# Side-chain swaps in a nanobody against a DUF2200 protein

The starting design was a 123-residue nanobody that could not be placed with confidence on its target, a DUF2200 domain-containing protein from the Terrabacteria group. No experiments stand behind these structures or binding outcomes; all are computed predictions.

Target sequence: MANPKLLQMSFSRIYDAYVQKLARKGQSEQDLRTTITWLTGYSSTALQQQLDNQVSLTTFFTAMPQLNQNADKITGVICGVRVESITDPLMQRIRYLDKLVDELARGKDMAKILRA

Starting nanobody: EVQLVESGGGLVKPGGSLRLSCAASGFTEVLVTDAWFRQAPGKEREFVSAILFTVLRNYADSVKGRFTISRDNAKNSLYLQMNSLRAEDTAVYYCARGSPFRDPYSPAGYDYWGQGTLVTVSS

Backbone model:
């Protein structure tokens, strides 16, 4: 069972942690926002509204406009688990983003991160 | 290769303090739970404390108010400050890392473990 306090944490706290991680790796916040909008279907403006309203992690991923149709091409291991093997849709969406941010932090080309 | 390495264990008198460290290497994930567990001789490994990011902290009732968990994300290091130590705190202490979407109180929620560091609280 997931940590219930995690699911109630604001997405903006997680977003800020991603920005800090990427800055340490020389990667831009704009690339992070592009990755999130690609994955979730939020526009740049709608993403900012979710951040400003400090919506929970649960709300962010359940209310997103549309999971990208190529999200199932996101594969690989995060924290000992293959993301493609996750069966809970909420958990999988969260781990999809985490995987893409890991790839961005490692310097992978945006054209390859944003699955075609 | 991902690794967790504990240090800082030792012998201390009751009422004393110790600070345990756990160095994590090979990890790049942001959404993780880090934890301390302990195992006294003849007992099962038991939960001590967990932290998600630097803000969501959980403590076993037996250590609450005496132990403080913290994490330095820049150094990828986990700490346990142990104050007001008691004989019952004697155990091998393990750091662990796992998914924040699994039970933080159960050892089964953690995929990576250190080798352990012994803490002995004795007169």
């Amino acid at each position: 069972m997931a940590n219930p306090k995690l699911l109630q944490m604001s997405f903006s706290r997680i977003y800020d942690a991603y920005v800090q991680k990427l800055a340490r790796k020389g990667q831009s916040e704009q690339d992070l926002r592009t990755t999130i909008t690609w994955l979730t279907g939020y526009s740049s403006t709608a993403l900012q509204q979710q951040l400003d309203n400090q919506v929970s992690l649960t709300t962010f991923f359940t209310a997103m406009p549309q999971l990208n149709q190529n999200a199932d091409k996101i594969t690989g291991v995060i924290c000992g688990v293959r993301v493609e093997s996750i069966t809970d849709p909420l958990m999988q969406r969260i781990r999809y983003l985490d995987k893409l941010v890991d790839e961005l932090a490692r310097g992978k080309d945006m054209a390859k991160i944003l699955r075609a | 290769e991902v690794q967790l390495v504990e240090s800082g264990g030792g012998l201390v008198k009751p009422g004393g303090s110790l600070r345990l460290s756990c160095a994590a290497s090979g990890f790049t994930e942001v959404l993780v739970t880090d934890a301390w567990f302990r195992q006294a001789p003849g007992k099962e490994r038991e939960f001590v404390s967990a932290i998600l990011f630097t803000v969501l902290r959980n403590y076993a009732d037996s250590v609450k108010g005496r132990f403080t968990i913290s994490r330095d994300n820049a150094k990828n290091s986990l700490y346990l400050q142990m104050n007001s130590l008691r004989a019952e705190d004697t155990a091998v202490y393990y750091c662990a890392r796992g998914s924040p979407f699994r039970d933080p109180y159960s050892p089964a929620g953690y995929d990576y473990w250190g080798q352990g560091t012994l803490v002995t609280v004795s007169s």

Numbering runs sequentially along each chain and follows no antibody scheme. Each design was compared with its parent sequence, the best one up to that point.

## Y112R

The Y112R variant was predicted to bind about as tightly as the starting design. Neither tyrosine nor arginine at this CDR3 position gave a reliable placement, leaving no contacts to compare. Y112 stayed.

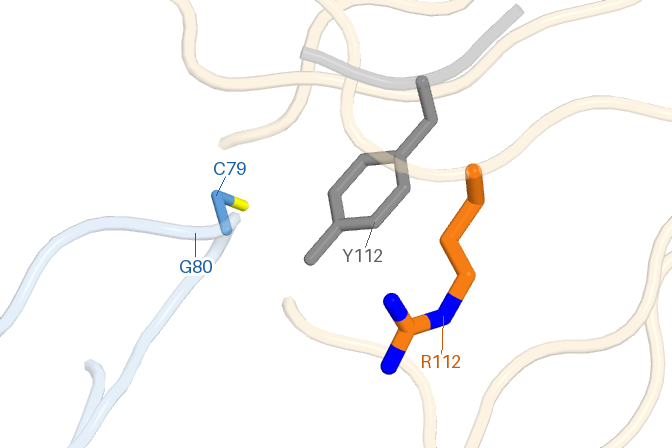
Y112R near target C79 and G80, with the old side chain gray, the new one orange and target residues blue. Each close-up shows one of several predicted models, with close polar atoms joined by dashes; the text follows the consensus of the predictions, so the two can differ.

## D111Y

With D111Y made, the nanobody was expected to bind better. It now had a defined placement, with the CDR3 tyrosine against target loop residues C79 and G80. An aromatic ring probably covered this uncharged patch better than a short, charged aspartate could. This design became the parent sequence.

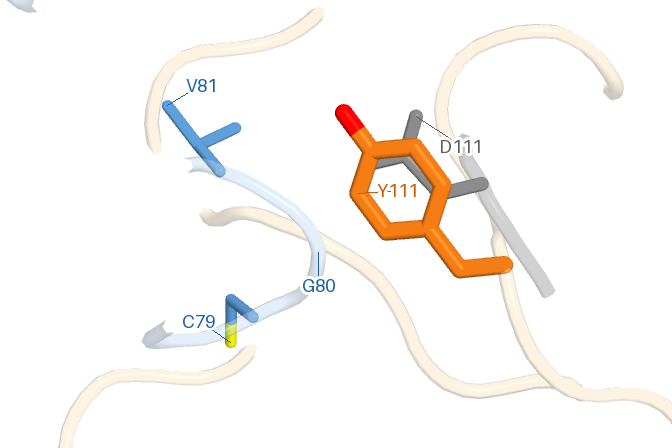
D111Y beside target C79, G80 and V81.

## E29G

In the E29G variant, modelled binding was about as strong as in the parent sequence. The CDR1 glutamate had rested on target I78 and C79, whereas glycine only grazed the surface. Binder T28 also lost its hydrogen bonds to target D102 and R106. These losses carried no evident cost, but the swap was not kept.

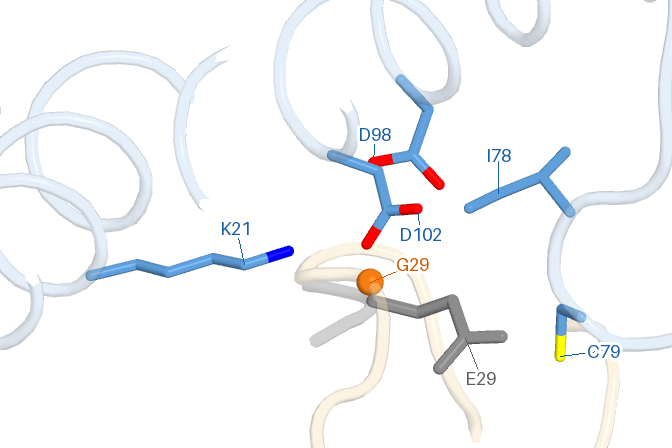
E29G with target K21, I78, C79, D98 and D102.

## F101W

Mutant F101W preserved predicted binding. The CDR3 phenylalanine lay against target L6, M91, I94 and R95. Tryptophan added target L7 and L57 and a hydrogen bond to D98, while binder L31 reached target Y18. This largely hydrophobic site seemed to accept either ring, and F101 stayed.

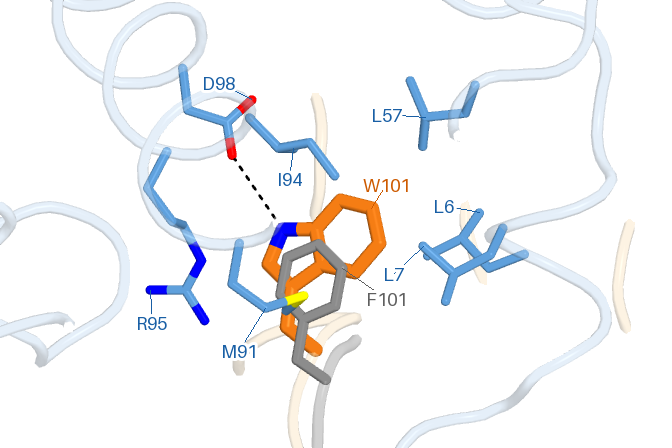
F101W among target L6, L7, L57, M91, I94, R95 and D98.

## R102Y

The R102Y design was computed to hold the target about as tightly as its parent. In CDR3, arginine had skimmed target M1 and A2, and tyrosine merely brushed M1, N3 and V81. Neither appeared to contribute much, and R102 remained.

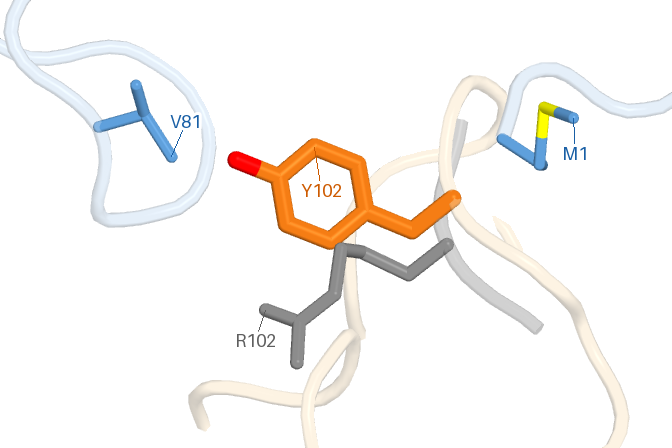
R102Y near target M1 and V81.

## V30L

With V30L, the nanobody was predicted to bind about equally well. The CDR1 valine sat against Y18 and K21 on a target helix, and leucine extended this to A17. Either aliphatic side chain seemed to suit the surface, so the parent sequence stood.

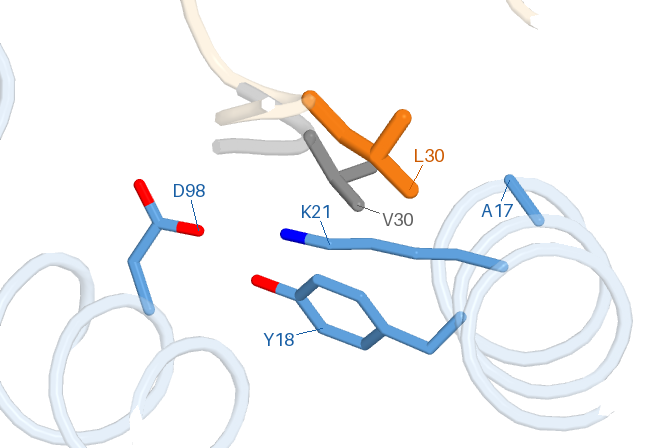
V30L with target A17, Y18, K21 and D98.

## S99E

In the S99E variant, predicted binding roughly matched that of the parent sequence. The CDR3 serine's hydrogen bond to target R95 became a salt bridge, and binder F101 gained contact with target L7. The cost of stripping water from a carboxylate may have offset the charge pairing. S99 was retained.

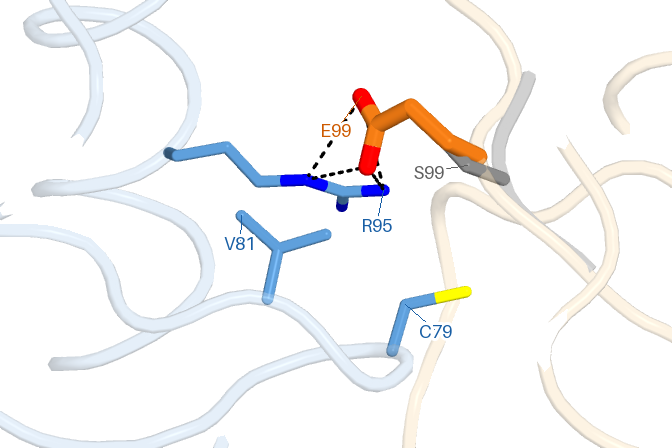
S99E with target C79, V81 and R95.

## V30K

Mutant V30K sharply diminished predicted binding. Valine had lain against target Y18 and K21, but with lysine the nanobody could no longer be placed reliably. Since leucine was tolerated, a plausible cause was bringing positive charge to a hydrophobic contact beside target K21. The swap was dropped.

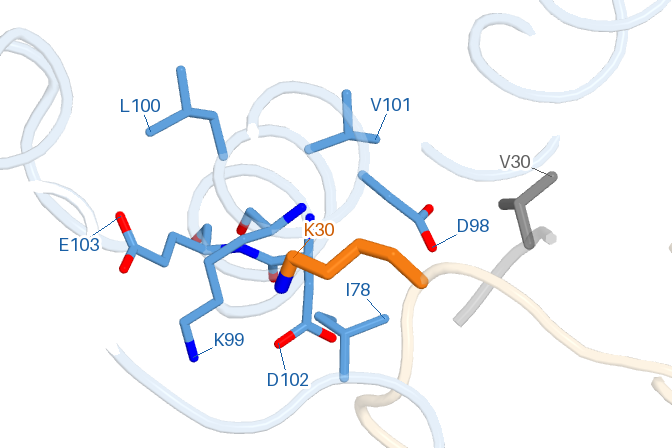
V30K laid onto the parent's pose, with target residues including I78, D98 and D102.

## E29Y

The E29Y variant was expected to bind about as tightly as its parent. Tyrosine kept glutamate's contact with target I78 and exchanged C79 for D102, while binder T28 lost its hydrogen bonds to target D102 and R106. This parent thus tolerated both glycine and a large ring here, but E29 stayed.

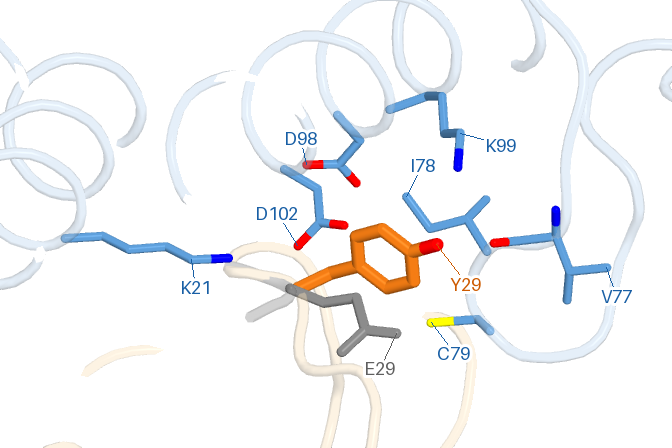
E29Y with target residues including I78, C79 and D102.

## V32L

Once V32L was made, the nanobody was predicted to bind worse. The CDR1 valine had only glancing contact with target C79, and the leucine design had no dependable placement. Extra bulk may have disturbed the binder's loops, though the contacts did not establish a cause. V32 was kept.

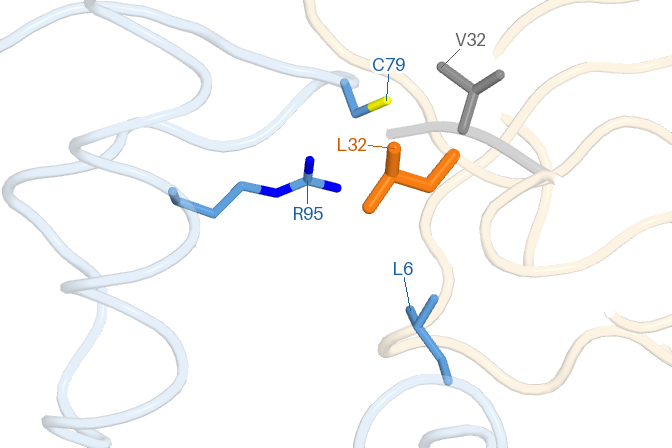
V32L laid onto the parent's pose, near target L6, C79 and R95.

## V55G

In the V55G variant, modelled binding was far stronger than in the parent sequence. The CDR2 valine had leaned on target R13, whereas glycine made no lasting contact. Elsewhere, binder L31 met target Y18, binder F53 met target L6, and the binder's E29 backbone hydrogen-bonded to target D102. Binder L56 left target K5, and binder D103 lost its backbone hydrogen bond with target M1.

Glycine's small size and backbone freedom may have let CDR1 and CDR2 settle better against the target helices. The swap was carried forward.

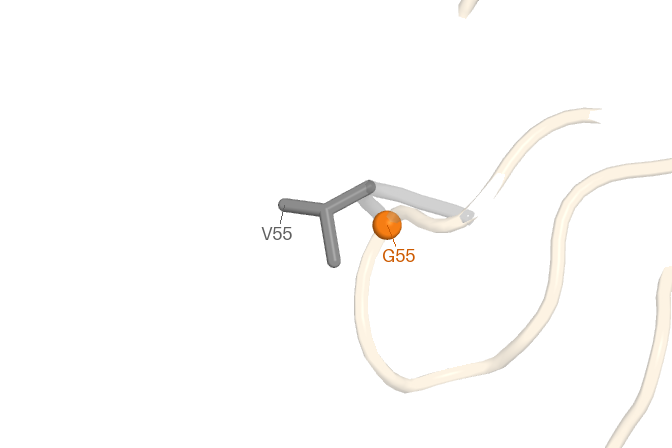
V55G with the old binder laid onto the new pose and no target residue close enough to draw.

## L56E

Mutant L56E enhanced predicted binding. Neither leucine nor glutamate at this CDR2 position touched the target consistently, so the contacts did not explain the gain. Longer-range attraction to the target's basic residues was one possibility. E56 joined the parent sequence.

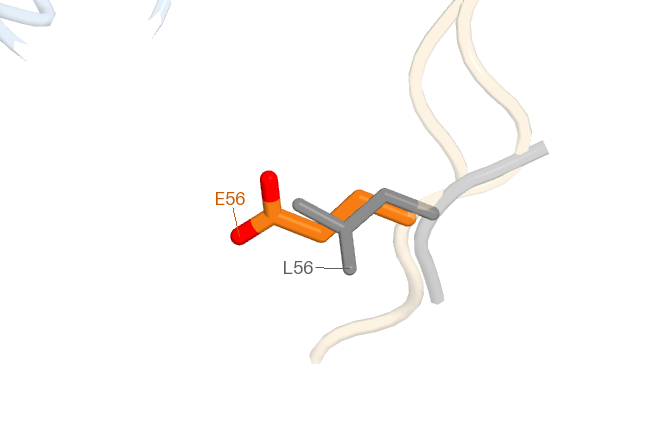
L56E, with no target residue near enough to show.

## Y111D

The Y111D variant was computed to bind far less tightly than its parent. Aspartate kept tyrosine's contact with target G80 but lost C79, and the binder's F27 backbone lost its hydrogen bond to target K21. This reversal supported the idea that the target loop needed a broad side chain against it. Y111 stayed.

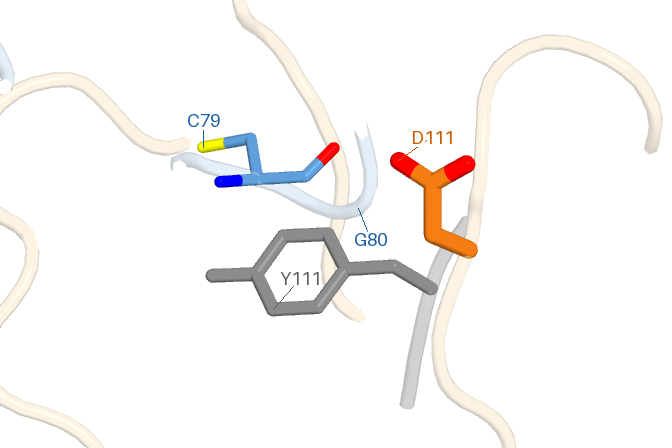
Y111D beside target C79 and G80.

## E29F

With E29F made, the nanobody was expected to bind far worse. Phenylalanine kept contact with target I78 and C79 and removed a like charge near target D102, but the backbone hydrogen bond to D102 gave way to packing. Binder F27 also lost its backbone hydrogen bond to target K21, although binder Y111 and Y112 gained contacts along target C79 to V81.

The lost backbone bonds may have outweighed those gains. Glycine and tyrosine had been tolerated before V55G, when the E29 backbone bond had not yet formed, so the sensitivity possibly depended on the parent. E29 was retained.

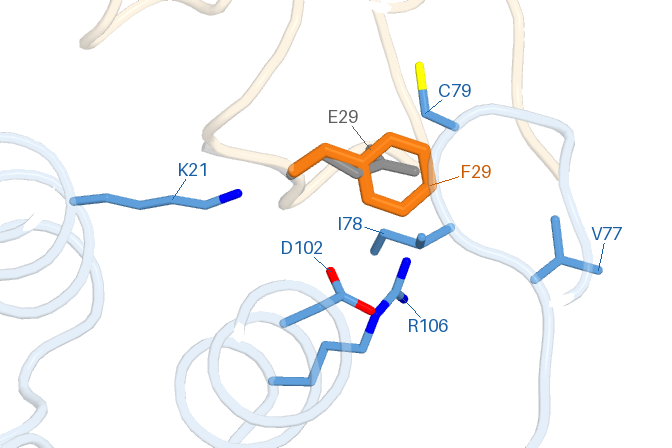
E29F with target K21, V77, I78, C79, D102 and R106.

## P100A

In the P100A variant, predicted binding was stronger than in the parent sequence. Alanine kept the CDR3 backbone hydrogen bond to target N3 and gave up proline's contact with target L6, while binder framework residue N73 reached target R24. Removing proline's constraint may have eased the loop's fit. This design became the parent sequence.

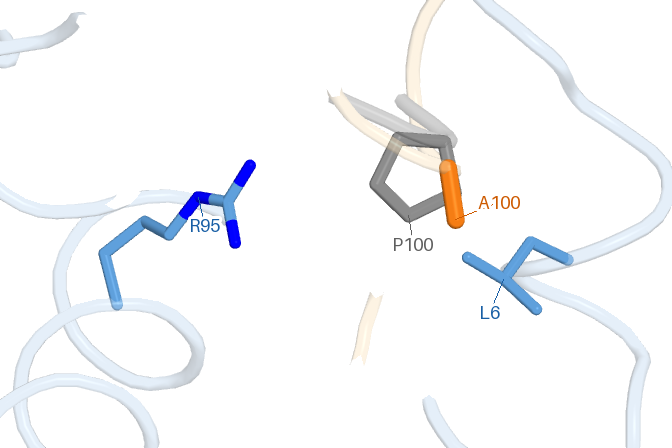
P100A near target L6 and R95.

## L31F

Mutant L31F greatly diminished modelled binding. The CDR1 leucine had fitted against target I14, Y18 and D98. Phenylalanine added target L6 and I94, and binder F53 reached target M9. However, the binder's E29 backbone bond to target D102 disappeared, and binder T28 and N73 came away from target R106 and R24, respectively. The larger ring probably displaced its surroundings, and it was not kept.

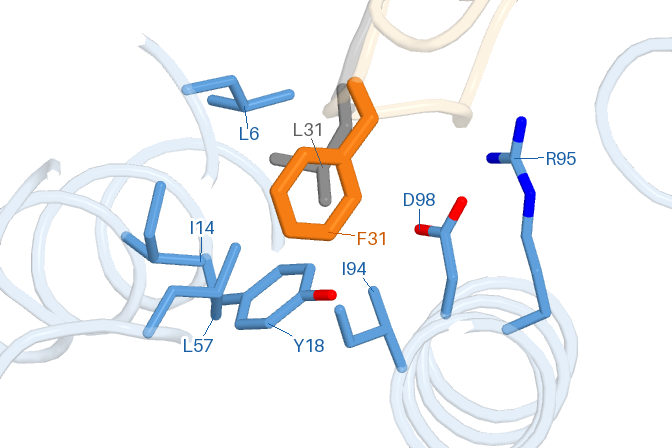
L31F among target L6, I14, Y18, L57, I94, R95 and D98.

## E29F in the A100 parent

The E29F variant of this newer parent was predicted to bind far less tightly. Phenylalanine lay against target I78, C79 and D102, again without the backbone bond to D102. Binder L31 lost target Y18 and D98, and binder T28 lost target R106. New contacts from binder F53, Y111 and Y112 apparently could not compensate for an unsettled CDR1, and E29 stayed.

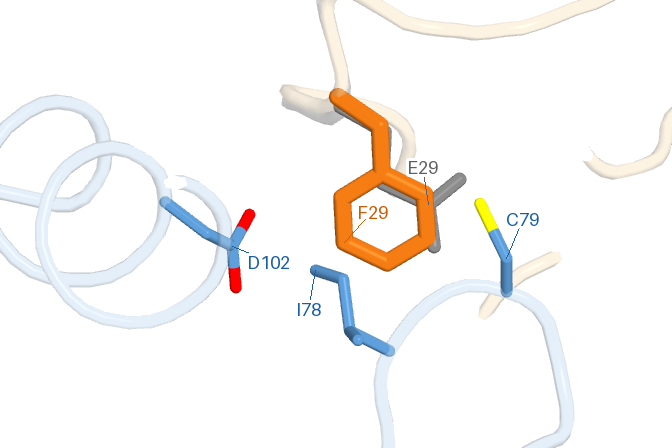
E29F with target I78, C79 and D102.

## T28G

With T28G, the nanobody was expected to bind worse. The CDR1 threonine had hydrogen-bonded to target D102 and rested on A105 and R106, all of which glycine only brushed. A new backbone hydrogen bond from binder G26 to target R106 seemed too little to replace that hold. T28 remained.

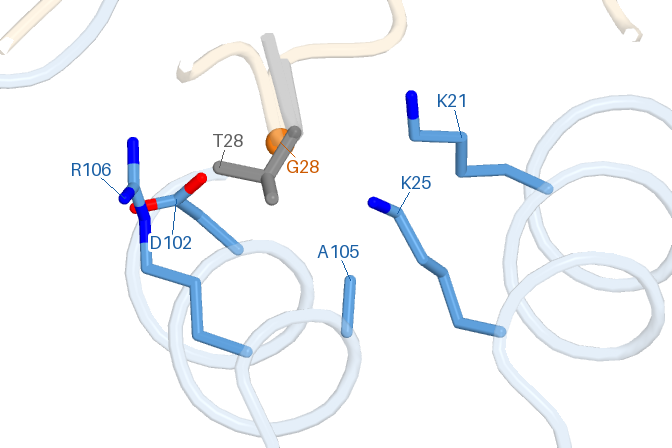
T28G with target K21, K25, D102, A105 and R106.

## D103Y

In the D103Y variant, computed binding was far weaker than in the parent sequence. The CDR3 aspartate had scarcely met target A2, whereas tyrosine spread across target M1 to P4, and binder F53 and R102 also gained contacts. Yet the binder's E29 backbone bond to target D102 was lost, and binder L31 and N73 left target Y18 and R24, respectively. Engaging the target's N-terminus may have drawn the nanobody off the helices. The swap was dropped.

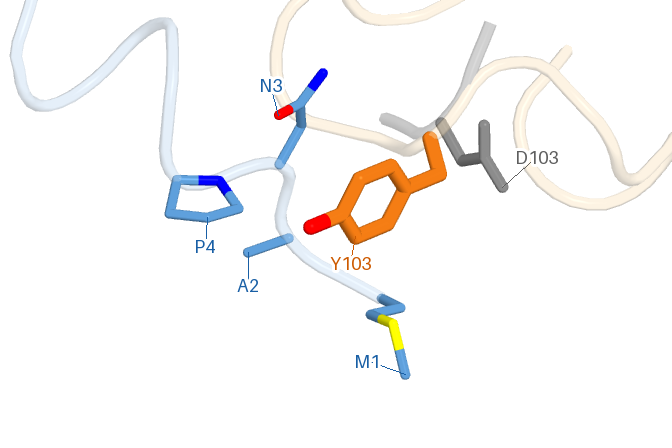
D103Y beside target M1, A2, N3 and P4.

## D111Y + V55G + L56E + P100A

The best design of the series combined these swaps. It was predicted to bind far better than the start, with a confidently modelled interface.

Final sequence: EVQLVESGGGLVKPGGSLRLSCAASGFTEVLVTDAWFRQAPGKEREFVSAILFTGERNYADSVKGRFTISRDNAKNSLYLQMNSLRAEDTAVYYCARGSAFRDPYSPAGYYYWGQGTLVTVSS

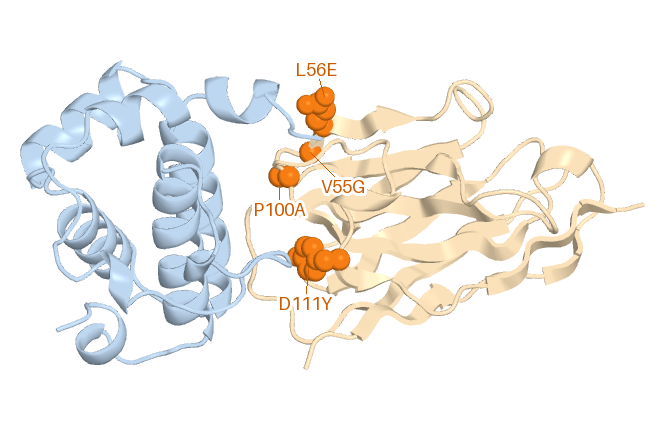
The whole final complex, with the target pale blue, the binder pale orange and the side chains that differ from the start as orange spheres.

## What the predictions favored

CDR1 carried much of the modelled interface. The predictions favored a small hydrogen-bonding side chain at binder T28, facing target D102, with valine or leucine at binder position 30 and leucine at 31 against the target helix bearing I14, Y18 and K21. Binder E29 was best retained, and its backbone bond to target D102 appeared worth protecting, as did that of binder F27 to target K21.

In CDR3, they favored tyrosine at binder position 111 over target C79 and G80, and either aromatic tried at 101 against target L6, M91 and I94. Serine sufficed at binder position 99 for target R95, and alanine outranked proline at 100. In CDR2, binder F53 and T54 supplied packing, though neither was varied, while G55 and E56 were favored without lasting contacts of their own.

The predictions argued against lysine at binder position 30, leucine at 32, glycine at 28 and aspartate at 111. They also disfavored phenylalanine at 29 or 31 and tyrosine at 103, rings that added contacts while costing CDR1 part of its hold.